# Substitutions in a helical minibinder against Hikeshi

The N-terminal methionine of human Hikeshi lies at the centre of the site considered here, between a loop rich in nonpolar side chains and a pair of acidic residues. An 83-residue minibinder covers this surface with two helices. All structures and binding outcomes below are predictions, with no experimental measurement behind them.

Target sequence: MFGCLVAGRLVQTAAQQVAEDKFVFDLPDYESINHVVVFMLGTIPFPEGMGGSVYFSYPDSNGMPVWQLLGFVTNGKPSAIFKISGLKSGEGSQHPFGAMNIVRTPSVAQIGISVELLDSMAQQTPVGNAAVSSVDSFTQFTQKMLDNFYNFASSFAVSQAQMTPSPSEMFIPANVVLKWYENFQRRLAQNPLFW

Starting binder sequence: SVEELAEEIRLALEYVQRMYERAKKLLEQGDVEKALRRLQLAYKWAKIALERAQELGLTELIEEAQELIQQIEELMEKIRESQ

Predicted starting complex, target first:
Amino acid sequence: MFGCLVAGRLVQTAAQQVAEDKFVFDLPDYESINHVVVFMLGTIPFPEGMGGSVYFSYPDSNGMPVWQLLGFVTNGKPSAIFKISGLKSGEGSQHPFGAMNIVRTPSVAQIGISVELLDSMAQQTPVGNAAVSSVDSFTQFTQKMLDNFYNFASSFAVSQAQMTPSPSEMFIPANVVLKWYENFQRRLAQNPLFW
Amino acid sequence: SVEELAEEIRLALEYVQRMYERAKKLLEQGDVEKALRRLQLAYKWAKIALERAQELGLTELIEEAQELIQQIEELMEKIRESQ
């Protein structure tokens, strides 16, 4: 169903269901986060005529939750990048999570996904500057994640002379990782939306 | 992998199960309209999960989805008969 990704962190794929139509991801150390990616995993889409309104919440200076509409994900646009660093100033709007008693740690922000009718979503207005949906921003974020993966994977490369023979073990030559990395970068440069 | 796809379907069925259980509690409290809305959403999600499990040949998940769908249909029919 849903996924949530922050650069340099493991992807979250098991949202907490807080109501029949509302799902939450926790974001610890939220002050260090500038962007968050919210996406559909791809096996289970939204029901026909429905989509997801995406909210961000953090405690204000008094420890009270502040919920802000970031934007939307739908079957037609199954992923979005949101800039959250500017939202930590306490701007809030009307939201479907306001009547819910959601338990959380005071230092932890949340991403909320409300499954709603597309017609209802069309009447909502995201907070200003929350959505970062330009191709350049997504490409830049994706490039940083790929560079990180390549550098990490390359640190495990071993020469054939250093390996202990084991018939049950499989190894990936380091040049295979580089070839994949170069090919993926080329595809992004040709079509930043190929994913 | 098929294992990752199966895990996504399993998670969706867990959400459907919780929707069904909450709907039953609402009926016990006399809140028929809220219960029916939860059942209708649970039904839609369960049908999608069934279709995906069938496409992947995941027999255990097919059986789980069919059982949930039957339970939801039975409860919705009970509500219609009592109105």

On binder helix 1, Glu8 hydrogen-bonds to the target backbone, while Ala12 and Tyr15 rest against target Met1. On helix 2, Trp45, Ile48 and Arg52 line the target loop from Thr43 to Pro47, and Arg38 pairs with target Glu20. Each design is made from, and compared with, the best binder so far, called the reference. Residues belong to the binder unless assigned to the target.

## Glu8Tyr/Arg38Glu

Glu8 hydrogen-bonds to the backbone of target Met1, Thr43 and Ile44, and Arg38 forms a salt bridge with target Glu20. The substituted binder is predicted to bind more loosely than the reference. No reliable complex emerges. Tyrosine may fit the backbone site poorly, and glutamate may repel the acidic target residue, but the two effects cannot be separated.

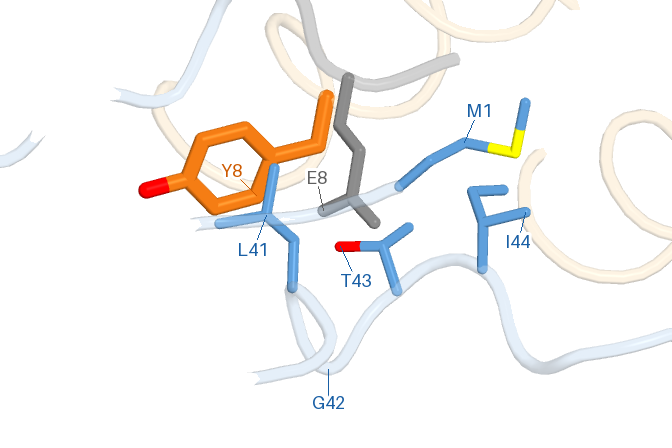
Glu8Tyr, with the old side chain in gray, the new one in orange, and target Met1 and Leu41 to Ile44 in blue. Dashes in these pictures mark polar contacts in a single prediction; the text counts only contacts that most of the models share.

## Glu7Leu/Met19Ile

In helix 1, Glu7 makes no lasting contact with the target, whereas Met19 leans on target Glu20. The pair appears inconsequential for predicted binding and is not retained. Ile19 keeps the same partner and Leu7 finds none, consistent with a largely unaltered interface.

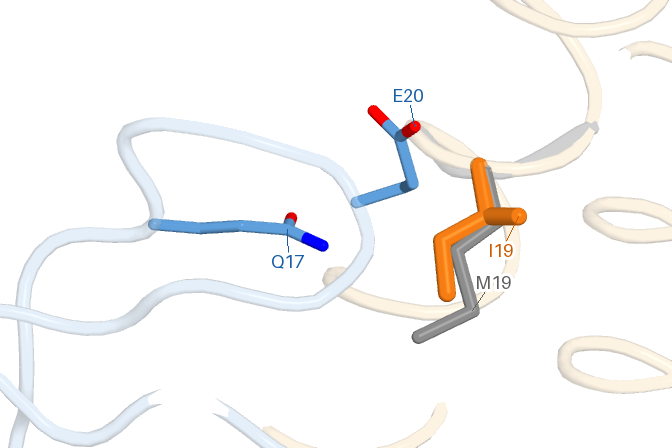
Met19Ile near target Gln17 and Glu20, with the old binder superimposed on the new pose.

## Glu14Tyr/Met19Ile

The replacement of Met19, beside target Glu20, now accompanies a change at Glu14, a helix 1 residue without a stable target partner. This combination can be regarded as a large upgrade to predicted binding, and it becomes the reference. Ile19 still meets target Glu20, and Tyr14 does not engage the target, so these contacts leave the gain unexplained. The preceding design points toward position 14, although neither substitution is tested alone.

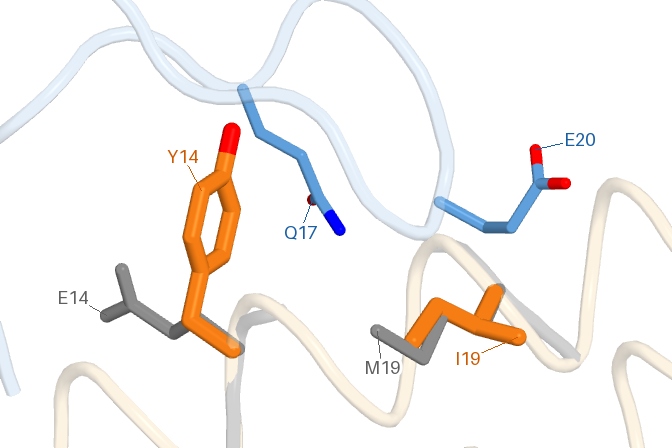
Glu14Tyr and Met19Ile, shown with target Gln17 and Glu20.

## Glu8Val/Tyr15Val

Glu8 supplies hydrogen bonds to the target backbone, while Tyr15 lies against target Met1, Gln17 and Phe23 and bonds to the backbone of target Ala15. Modelled binding under the two valines is severely impaired, and the reference stands. The binder cannot be placed with confidence. Valine has neither the reach nor the polar groups of these residues, so helix 1 probably loses two anchors at once.

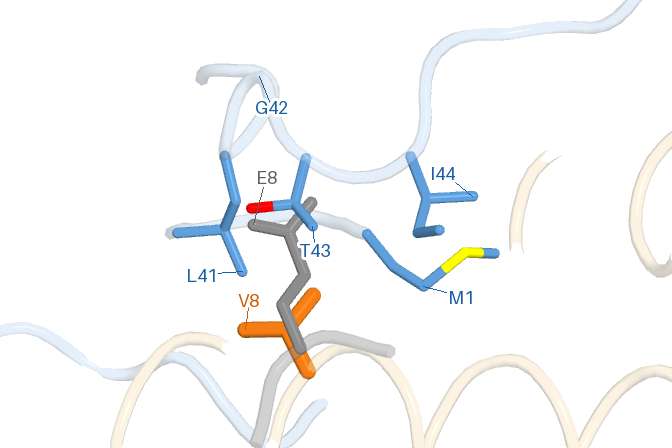
Glu8Val beside target Met1, Leu41, Gly42, Thr43 and Ile44.

## Tyr14Glu/Gln40Arg

Neither Tyr14 on helix 1 nor Gln40 on helix 2 touches the target consistently. Predicted binding with this pair worsens, and it is set aside. The new residues also lack target partners. The loss fits a benefit from Tyr14 in this background, but Arg40 may contribute, and the contacts reveal no mechanism.

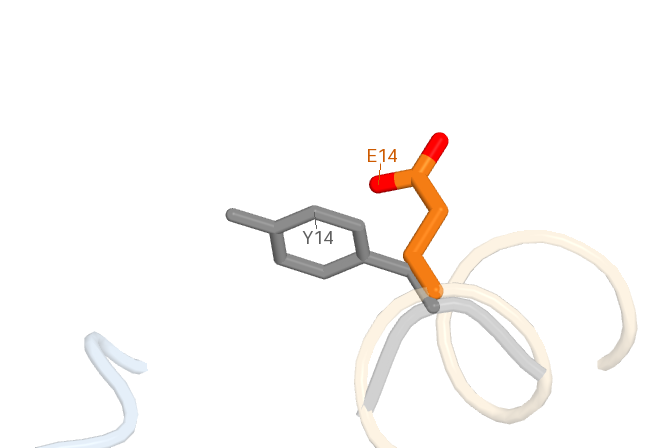
Tyr14Glu, with no target residue near enough to be drawn.

## Glu7Tyr/Tyr14Glu

This design exchanges the residues at positions 7 and 14, both without steady target contacts. The resulting binder is expected to be looser than the reference. Tyr7 gains a hydrogen bond to target Thr13, but Leu11 leaves target Ala14, Arg18 loses its bond to the backbone of target Gln17, and Trp45 shifts away from target Phe23. Removal of Tyr14, shared with the previous design, is a plausible cause.

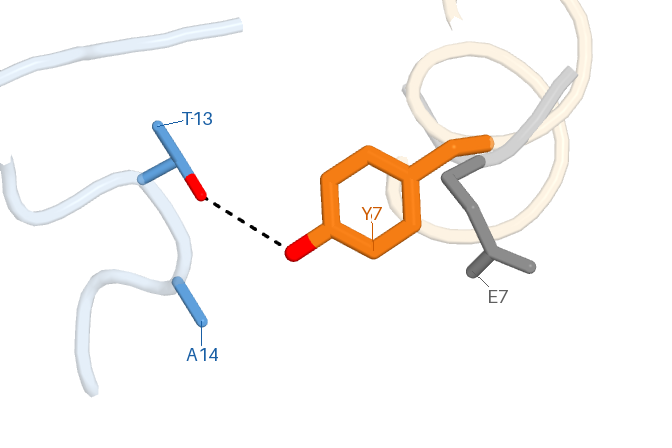
Glu7Tyr alongside target Thr13 and Ala14.

## Leu11Arg/Val16Leu

Within helix 1, Leu11 rests on target Ala14, and Val16 has no regular target partner. The substitutions appear to leave computed binding about the same, so the reference is unchanged. Arg11 keeps the contact with target Ala14, presumably through the aliphatic part of its side chain, while Glu8 loses some packing.

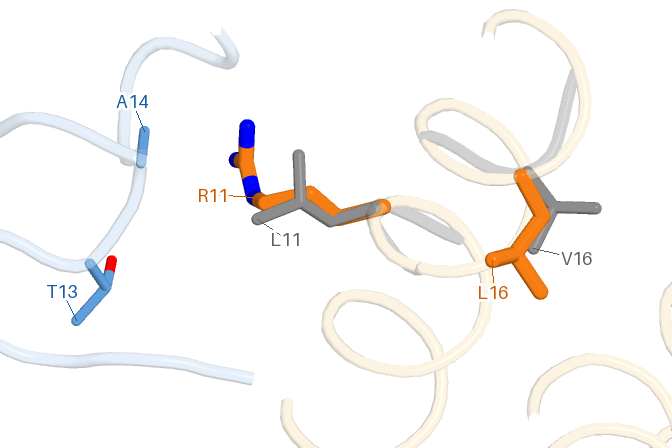
Leu11Arg and Val16Leu, shown with target Thr13 and Ala14.

## Leu26Arg

Leu26 sits late in helix 1 and makes no sustained target contact. Its replacement amounts to an upgrade in predicted binding and is carried forward. Arg26 forms a salt bridge with target Glu20, and Arg38 moves its own bridge from that residue to target Asp21. The benefit probably arises because each of the two target carboxylates now has a positive partner.

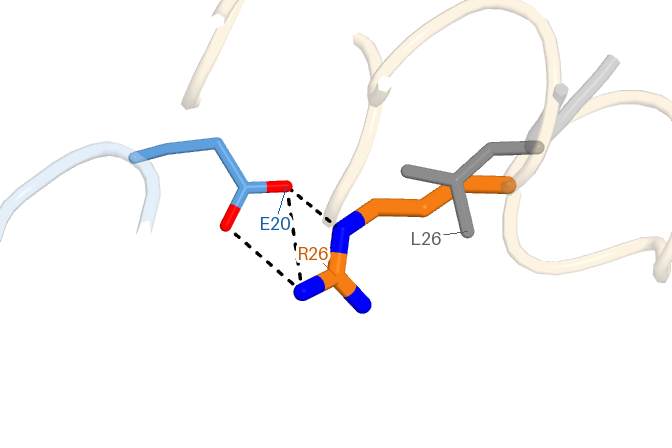
Leu26Arg next to target Glu20.

## Arg18His/Arg22Lys/Arg38Lys

Arg18 bonds to the backbone of target Gln17, Arg22 lies against target Glu20, and Arg38 pairs with target Asp21 while sitting near the like charge of target Lys22. Binding under these substitutions is predicted to be impaired, and none is kept. His18 and the binder's new Lys22 only graze the target. Lys38 pairs with target Glu20 as Arg26 loses that bridge. The shorter side chains may be unable to maintain the polar network, though no single one can be blamed.

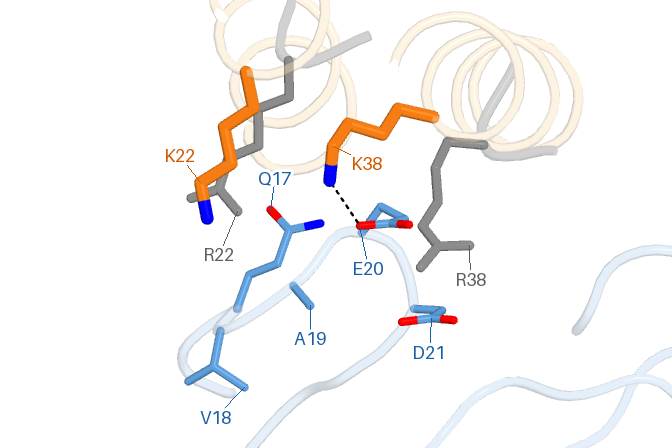
Arg38Lys and Arg22Lys beside the target segment from Gln17 to Asp21.

## Leu11Arg/Tyr14Glu/Val16Leu/Arg26Leu/Arg38Ala

Leu11 touches target Ala14, Arg26 and Arg38 bridge to target Glu20 and Asp21 respectively, and Tyr14 and Val16 have no stable target contacts. Predicted binding with all five substitutions improves slightly, making this the reference.

Arg11 stays on target Ala14 and Ala38 contacts target Glu20, but both salt bridges disappear. Removing Arg38 may relieve repulsion from target Lys22, and alanine generally favors a helix. These remain inferences, but the design shows that neither Tyr14 nor the bridges are indispensable.

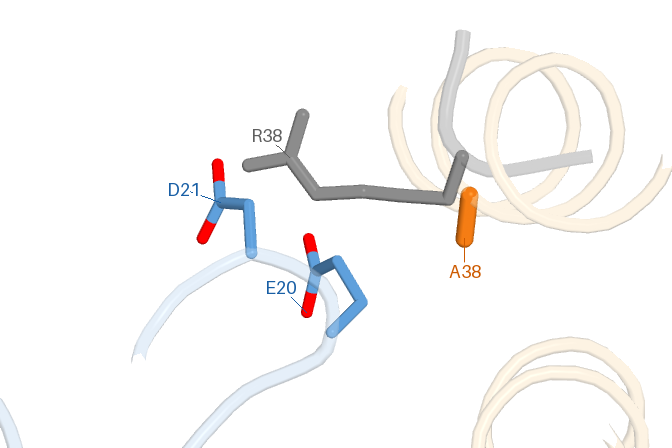
Arg38Ala opposite target Glu20 and Asp21.

## Leu16Ala

Leu16, in the middle of helix 1, has no persistent contact with the target. With alanine there, the binder is predicted to be far looser than the reference. Ala16 likewise has no target partner, yet Trp45 loses target Phe23 and its bond to the backbone of target Pro45, moving onto target Ile44. Position 16 may therefore support packing between the binder's helices, where alanine would leave a cavity.

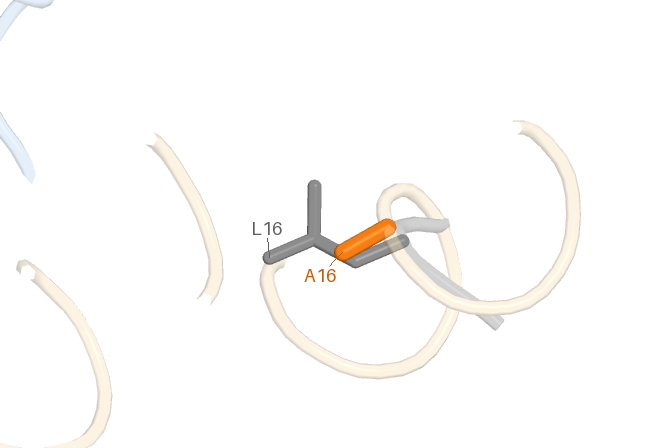
Leu16Ala, with no target residue within drawing range.

## Tyr15Arg

Tyr15 packs against target Met1, Gln17 and Phe23 and hydrogen-bonds to target Ala15 and Gln17. Arginine appears strongly detrimental to modelled binding and is rejected. It merely brushes the surrounding target residues, and Glu8 loses its backbone hydrogen bonds. This single substitution suggests that the aromatic ring both fills a partly nonpolar site and holds helix 1 in position.

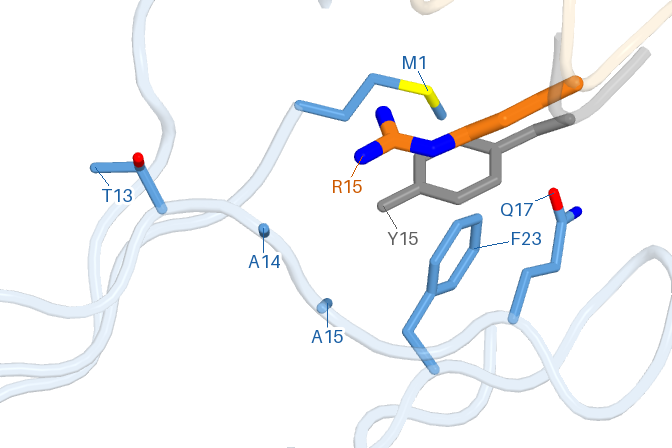
Tyr15Arg among target Met1, Thr13, Ala14, Ala15, Gln17 and Phe23.

## Leu16Val/Leu41Gln

Leu16 lacks a direct target partner, while Leu41 on helix 2 sits against target Asp21 and Met50. Together the substitutions represent a large downgrade in predicted binding, and the reference remains. No dependable binding arrangement is obtained. Since earlier references accommodate Val16, polar glutamine beside the target methionine is the likelier cause, although it is not isolated.

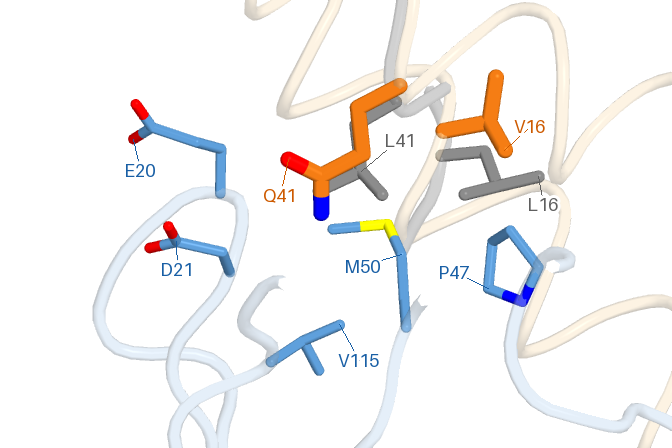
Leu41Gln and Leu16Val with target Glu20, Asp21, Pro47, Met50 and Val115.

## Arg11Met/Leu26Arg

Arg11 contacts target Ala14, and Leu26 has no steady hold on the target. Computed binding under this pair is preserved, and the reference is not replaced. Met11 spans target Thr13 and Ala14, while Arg26 restores its salt bridge to target Glu20. The earlier benefit of that bridge may depend on Arg38, now absent, or Met11 may offset it.

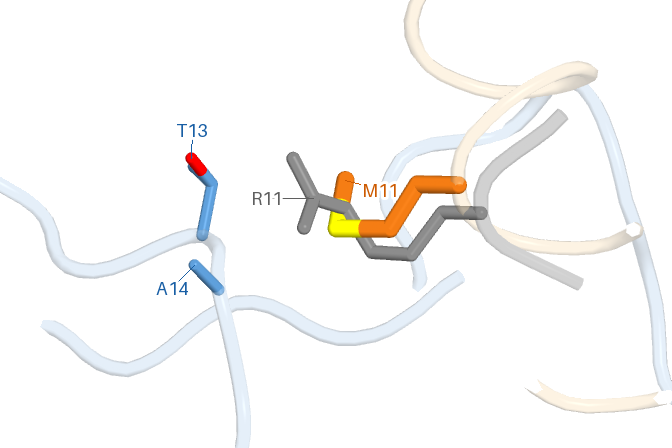
Arg11Met adjacent to target Thr13 and Ala14.

## Glu4Leu

Glu4 lies near the start of helix 1 without a consistent target contact. Predicted binding with leucine improves slightly, and the substitution enters the reference. Leu4 makes no lasting contact either, so the interface offers no direct explanation. A small effect on the binder's charge or local structure is possible.

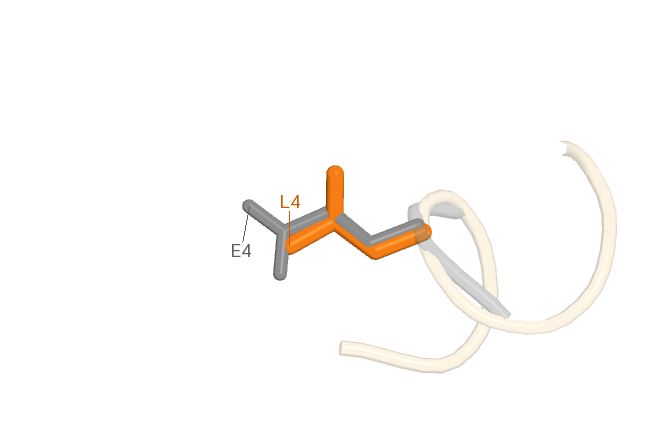
Glu4Leu, with no target residue close enough to appear.

## Ile9Trp

Ile9, next to Glu8 in helix 1, rests on target Thr43. The tryptophan variant is expected to bind more loosely than the reference. Trp9 reaches both Thr43 and Ile44 of the target, but Glu8 gives up hydrogen bonds to target Met1 and Thr43 and turns to target Thr13. The bulky indole seems to gain packing at the cost of displacing its polar neighbor.

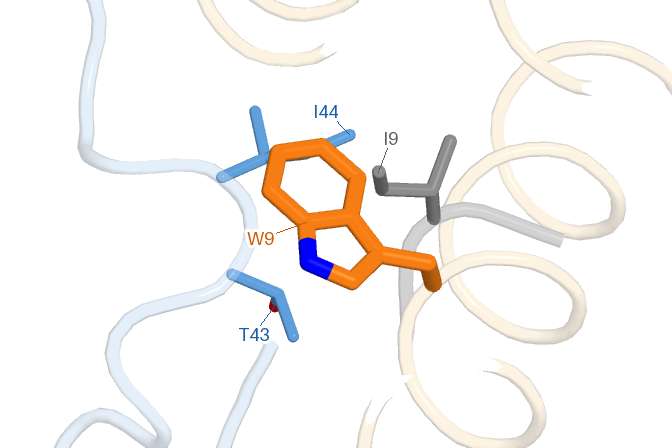
Ile9Trp against target Thr43 and Ile44.

## Leu4Glu/Leu16Val/Arg37Trp

Leu4 and Leu16 on helix 1 and Arg37 on helix 2 all lack stable target contacts. The combination appears neutral for predicted binding and is not adopted. Trp37 hydrogen-bonds to target Asp21 and lies against target Met50 and Leu117, while the binder's Leu41 trades target Met50 for Pro47. The new contacts may be balanced by that rearrangement or by the two reversions.

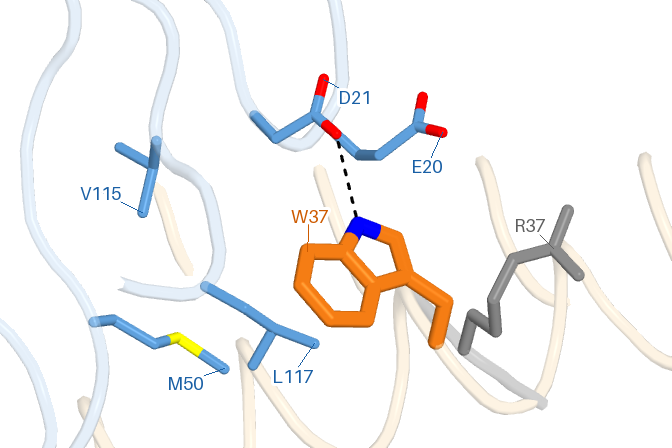
Arg37Trp with target Glu20, Asp21, Met50, Val115 and Leu117.

## The resulting binder and the preferences of the site

The best design overall is the one obtained with Glu4Leu. It differs from the start by Glu4Leu/Leu11Arg/Val16Leu/Met19Ile/Arg38Ala and is predicted to bind far better, with a confidently modelled interface.

Final binder sequence: SVELLAEEIRRALEYLQRIYERAKKLLEQGDVEKALRALQLAYKWAKIALERAQELGLTELIEEAQELIQQIEELMEKIRESQ

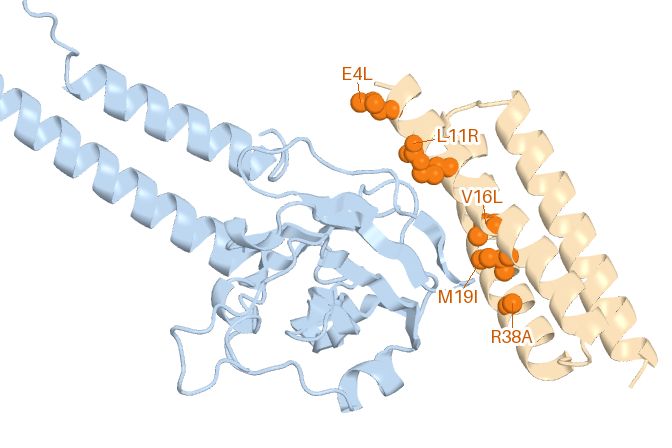
The whole final complex, with the target in pale blue, the binder in pale orange, and side chains that differ from the start as orange spheres.

The predictions favor a binder anchored around target Met1, with glutamate at position 8 to hydrogen-bond to the target backbone and tyrosine at 15 to combine aromatic packing with polar contacts. Isoleucine at 9 is preferred to tryptophan. On helix 2, nonpolar Leu41 seems suited to target Met50. Trp45, Ile48 and Arg52 cover the target loop from Thr43 to Pro47, and the small Ala12 sits on target Met1 and Ile44, although alternatives at these four positions are untested.

Behind the interface, the predictions favor leucine or valine at 16 and give leucine at 4 a slight advantage. Near target Glu20 and Asp21, preferences depend on context: Arg26 helps in one background, yet the best design carries Ile19, Leu26 and Ala38 and has no salt bridge there. The models argue most directly against alanine at 16, arginine at 15 and tryptophan at 9, and, from combined substitutions only, against replacing Glu8, making position 41 polar or placing an acid at 38.